Side-chain swaps in a nanobody against uridine kinase

The target is uridine kinase from Propionibacteriales: MTRIVLLAGPSGSGKSRLAHAADALVVRLDDFYRDADAPDLPRTPHGFIDWDDVRTWDADGAVAALAHLVSEGFCELPVYSIAESKRLGWHRLDLGEHHVIVAEGIFAIQLMAIARDHGLAVEGLYLHRPGALVAALRFRRDLAQKRKAVPVLIRRGLDLWRAQPSLERSAVAAGFELVTMRKGLRALTAS

The starting nanobody, numbered sequentially along its chain, is: EVQLVESGGGLVQPGGSLTLSCAASGFLLSKYTTAWYRQAPGKKRELVAGIYKGGSEAYMDSVKGRFTISRDNAKNSVYLQMNSLRAEDTAVYYCATKESDDLTYNPESFPLWGQGTLVTVSS

Every structure and binding effect here is a computer prediction, not a measurement.

The first variant is S56R+A58G, in the nanobody's CDR2. The starting design has no reliable placement on the target, so neither Ser56 nor Ala58 has contacts to report. The pair is predicted to weaken binding, and the start remains the working design. The variant cannot be placed reliably either, and the two effects cannot be separated.

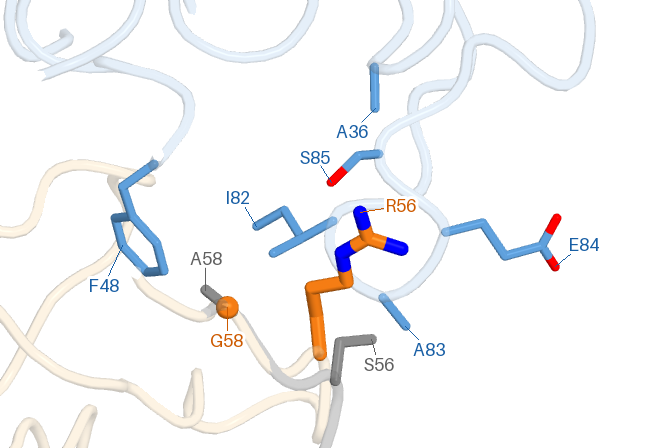
S56R+A58G near target Phe48, Ile82 and Glu84, with the old binder overlaid on the new pose, old side chains in gray, new ones in orange and target residues in blue. Throughout, dashed lines are the polar contacts of just the one model drawn; the discussion ignores those that don't recur across predictions.

G54K gives CDR2 a long, positive side chain in place of Gly54, whose partners are unknown. Predicted binding weakens. The pose is still uncertain, though one possibility is that the loop needs glycine's backbone freedom.

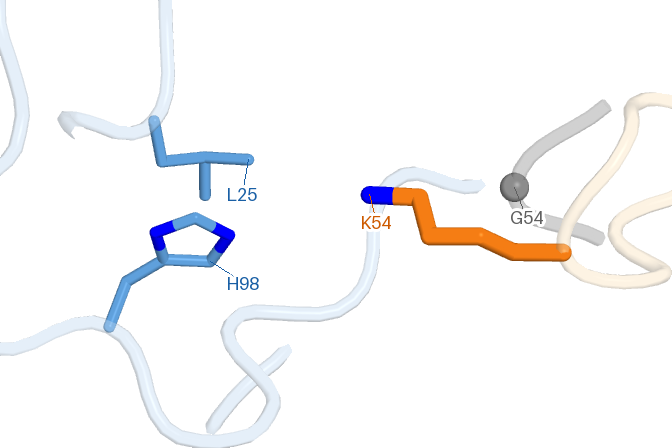
G54K with target Leu25 and His98.

Y52T+S56Y removes one aromatic ring from CDR2 and adds another, again at positions with no assignable contacts. This combination is predicted to weaken binding and is dropped. No trustworthy pose emerges to explain why.

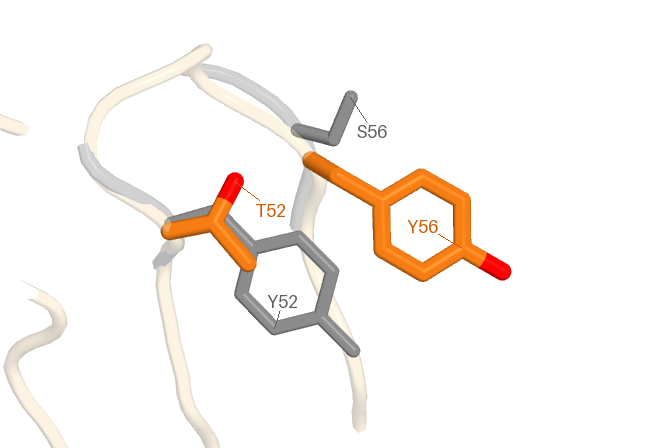
Y52T+S56Y, with the old binder overlaid on the new pose and no target residue near enough to draw.

Y59L replaces Tyr59, at the end of CDR2 and also without defined partners, with a smaller aliphatic residue. The swap is predicted to strengthen binding and enters the working design. The nanobody now has a credible pose, with a hydrogen bond between the backbones of its Leu59 and target Trp90. That bond does not involve the side chain, so leucine probably helps indirectly, perhaps by letting the main chain approach the target's strand.

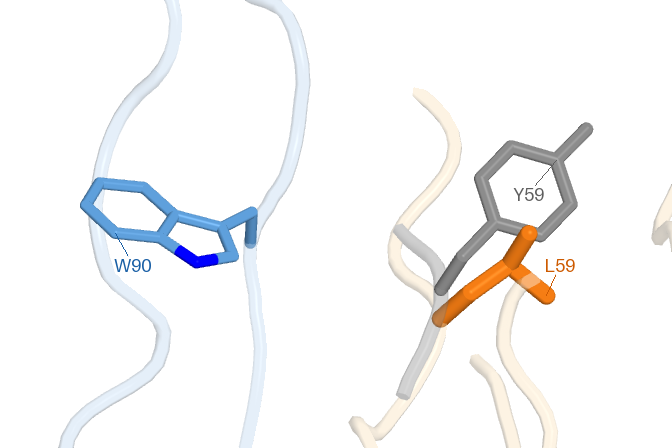
Y59L beside target Trp90.

A58S adds a hydroxyl to CDR2's Ala58, which rests against target His91. Predicted binding becomes much weaker, so alanine stays. The defined pose is lost, suggesting that this spot suits a methyl group and has no room or partner for a polar one.

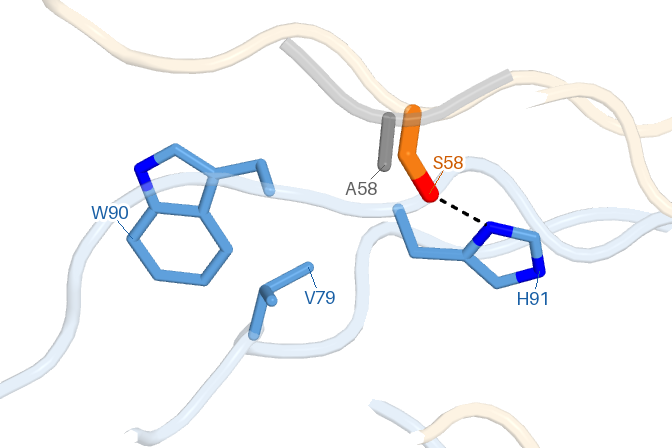
A58S with target Val79, Trp90 and His91.

S56Y puts a large ring in place of the nanobody's Ser56, which hydrogen-bonds to target His91 and the backbone of target Arg92. It is predicted to weaken binding sharply. The variant no longer settles in a clear position, plausibly because tyrosine holds its hydroxyl too far out to reproduce serine's bonds.

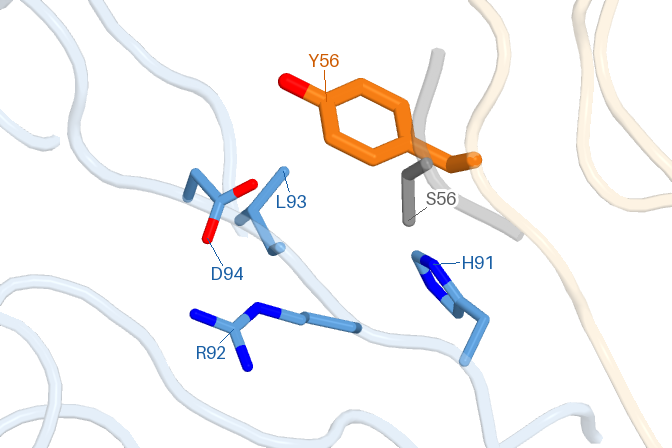
S56Y alongside target His91, Arg92, Leu93 and Asp94.

In CDR3, D102R reverses the charge of Asp102, which just grazes target Arg28. The prediction is for far weaker binding, and the swap is set aside. No dependable pose remains, but repulsion between the two arginines is a reasonable guess at the cause.

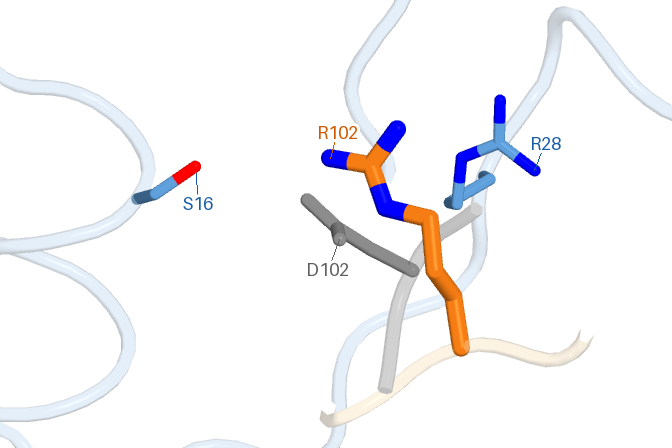
D102R with target Ser16 and Arg28.

Y52T, this time alone, shrinks CDR2's Tyr52, which lies against target His91. Binding is predicted to strengthen, and Thr52 joins Leu59 in the working design. Threonine only brushes His91, and the nanobody's Ser56 loses its hydrogen bond to that residue. In exchange, CDR3's Leu103 and Tyr105 reach the histidine, and the nanobody's Glu57 pairs backbone to backbone with target Arg92. The bulky ring may have been keeping both loops from seating closely.

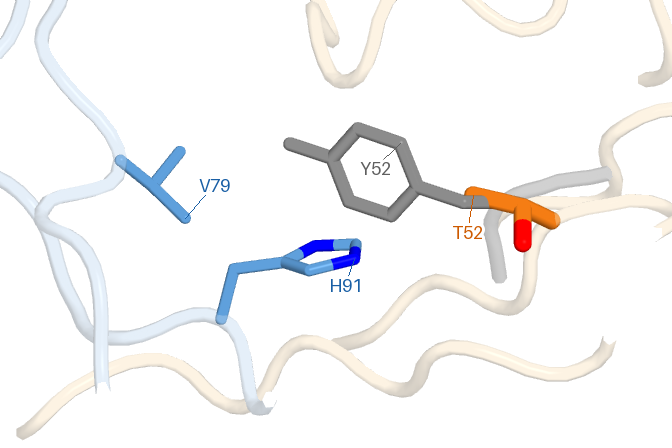
Y52T near target Val79 and His91.

N106E lengthens CDR3's Asn106, which has no consistent target partner, and makes it negative. This is predicted to strengthen binding and is carried forward. Glu106 hydrogen-bonds to the backbone of Ile82, in a helical part of the target. A carboxylate is a good acceptor for a backbone NH, and the extra length likely brings it within range.

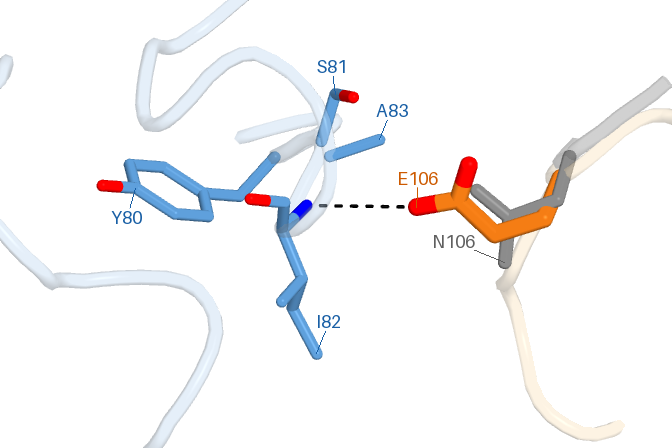
N106E with target Tyr80, Ser81, Ile82 and Ala83.

S56Y+E106D changes two nanobody residues that hydrogen-bond to the target's backbone, Ser56 at Arg92 and Glu106 at Ile82. Together they are predicted to weaken binding greatly, and neither is kept. Tyr56 lies against target Leu93 and Asp94 and bonds to the latter's backbone, while Asp106 finds no lasting contact. Aspartate keeps the charge but is one carbon shorter, so reach seems to matter at 106, although this pair alone cannot apportion the loss.

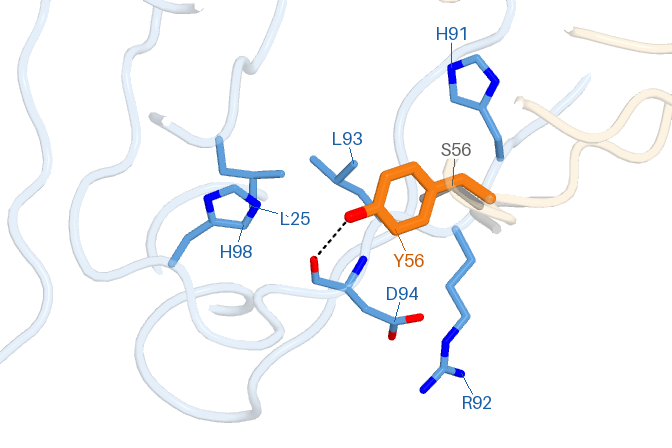
The S56Y swap of the pair, with target Leu25, Arg92, Leu93 and Asp94.

S56F places a ring with no hydroxyl at the nanobody's Ser56, the partner of target Arg92's backbone. Weaker binding is predicted. Phe56 touches target Leu25, His91, Leu93 and Asp94, but the added contact apparently does not repay the lost hydrogen bond and the cost of fitting a ring.

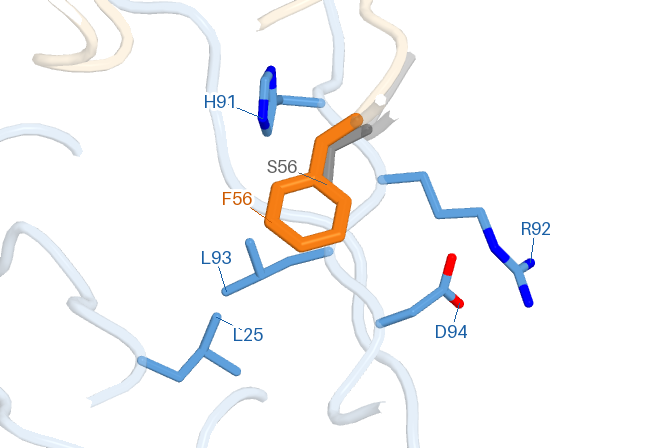
S56F among target Leu25, His91, Arg92, Leu93 and Asp94.

Y105Q substitutes a flexible amide for CDR3's Tyr105, which makes only glancing contact with target Val79 and His91. Predicted binding weakens severely, and the nanobody's placement becomes uncertain. Such light contacts do not explain so large a loss; the ring may also help shape the loop.

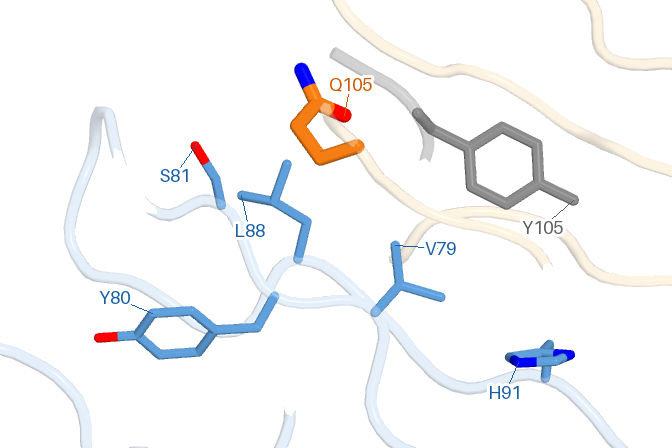
Y105Q with target Val79, Ser81, Leu88 and His91.

S56Y is now made alone on the working design carrying Thr52, Leu59 and Glu106, where Ser56 still bonds to target Arg92's backbone. It is predicted to weaken binding, so serine stays. Tyr56 trades that bond for contact with target Leu93 and Asp94, apparently a poor exchange. The loss is smaller than with S56Y+E106D, which implies that shortening Glu106 has a cost of its own.

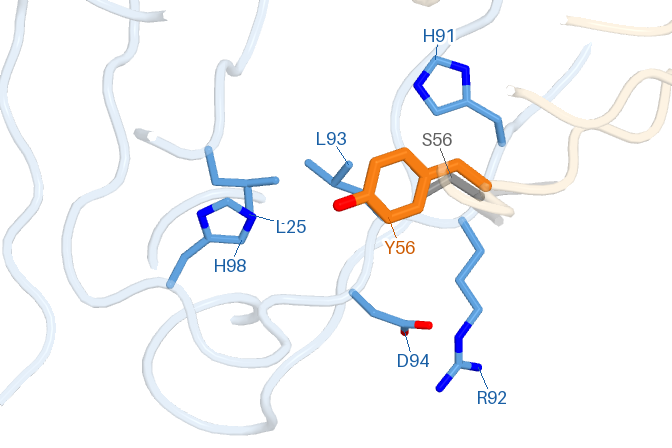
S56Y near target Leu25, Arg92, Leu93, Asp94 and His98.

S56R exchanges the same serine, with its bond to target Arg92, for a long, positive side chain. Binding is predicted to be much weaker. Arg56 leans on target Leu93, and hydrogen bonds appear elsewhere, from the nanobody's Asp61, Asp102 backbone and Glu106 to target Trp90, Arg28 and Ser81, respectively. These gains do not account for the result. As with the rings, bulk and the lost serine bond are the likely problems, perhaps made worse by positive charge near Arg92.

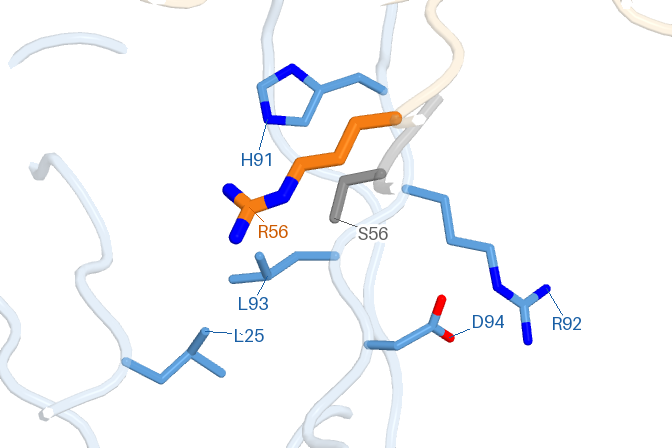
S56R with target Leu25, His91, Arg92, Leu93 and Asp94.

L59I+D102Q alters both loops. The nanobody's Leu59 shares a backbone hydrogen bond with target Trp90, and its Asp102 makes only faint contact with target Arg28. The pair is predicted to strengthen binding greatly, and both swaps enter the working design.

The pose shifts. Gln102 hydrogen-bonds to target Asp31 and the backbone of Arg28, and nestles against target Leu77 and His91, while Ile59 has no persistent contact. The nanobody's Ser56 and Glu57 lose their bonds to target Arg92's backbone, with Ser56 now resting on that residue and bonding to target Asp94. The nanobody's Asp61 takes over from its Met60 against target Leu88. Glutamine looks well suited here, since its neutral amide can donate hydrogen bonds beside Asp31, where aspartate would be repelled. Neither swap is tested alone, however, so the credit belongs to the pair.

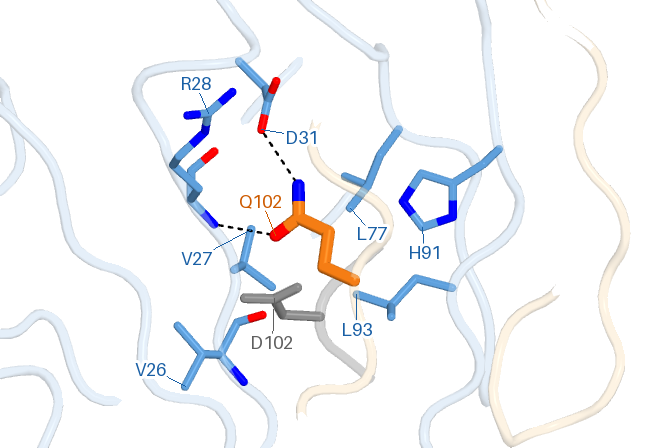
The D102Q swap of the pair, with the old binder overlaid on the new pose, among target Arg28, Asp31, Leu77 and His91.

Y105I puts a branched aliphatic residue in place of CDR3's Tyr105, which now lies across target Val79, Ser81 and Leu88. A large weakening of binding is predicted. Ile105 still meets Ser81 and Leu88 but misses Val79, and neighbouring Glu106 loses its bond to target Ile82. With glutamine also faring badly, the broad ring probably both covers this patch and positions the loop.

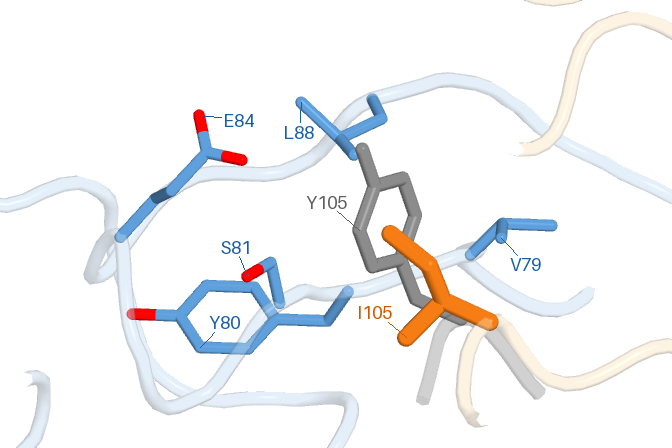
Y105I with target Val79, Tyr80, Ser81, Glu84 and Leu88.

T104Q lengthens CDR3's Thr104, which sits against target Arg28. The swap is predicted to weaken binding, and threonine is retained. Gln104 touches the same arginine, so the contacts offer no explanation, though a branched threonine may hold the loop more firmly.

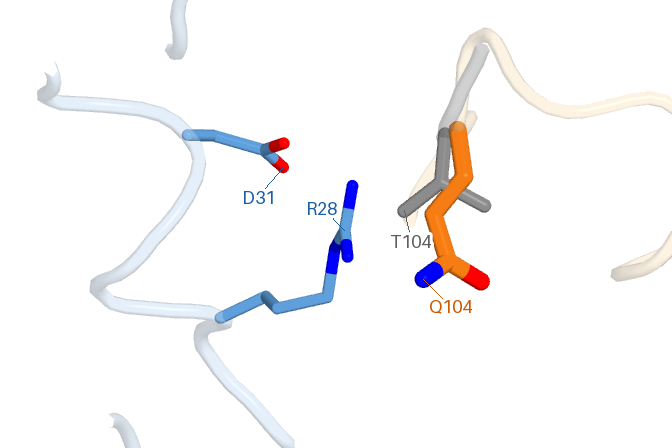
T104Q beside target Arg28 and Asp31.

The best design of the series carries Y52T+Y59I+D102Q+N106E, has a confidently modelled interface and is predicted to bind far more strongly than the start: EVQLVESGGGLVQPGGSLTLSCAASGFLLSKYTTAWYRQAPGKKRELVAGITKGGSEAIMDSVKGRFTISRDNAKNSVYLQMNSLRAEDTAVYYCATKESDQLTYEPESFPLWGQGTLVTVSS

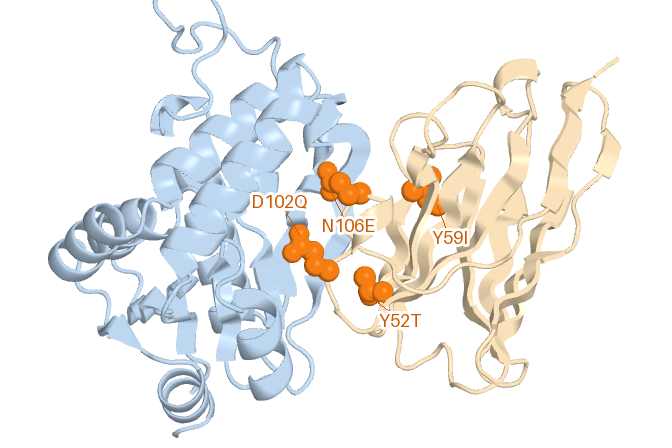
The whole final complex, with the target in pale blue, the nanobody in pale orange and side chains that differ from the start as orange spheres.

The predictions favor a binder that covers the target's strands around Arg28, Val79 and Arg87 to Asp94, with CDR3 supplying much of the interface. In that loop, Asp101 meets target Leu25 and His98, Leu103 lies on target His91 and bonds to it through the backbone, and a compact Thr104 rests on target Arg28. The preferred residue at 102 is a neutral amide that can bond to target Asp31, at least when paired with Ile59. Position 105 does best with tyrosine's ring over target Val79, Ser81 and Leu88. Position 106 favors glutamate, which reaches the backbone of target Ile82 and, in the final pose, forms a salt bridge with target Arg28.

In CDR2 the predictions favor modest side chains: threonine at 52, a hydrogen-bonding serine at 56, alanine at 58 against target His91, and an aliphatic residue at 59. The adjoining framework contributes too, with Met60 on target Val79 and Gly89, and Asp61 forming a salt bridge with target Arg87 and a backbone bond with target Leu88, though neither is varied here. The changes predicted to weaken binding, and so the ones to avoid, are lysine at 54, rings or arginine at 56, serine at 58, arginine at 102, glutamine at 104, loss of the ring at 105 and a shorter acid at 106.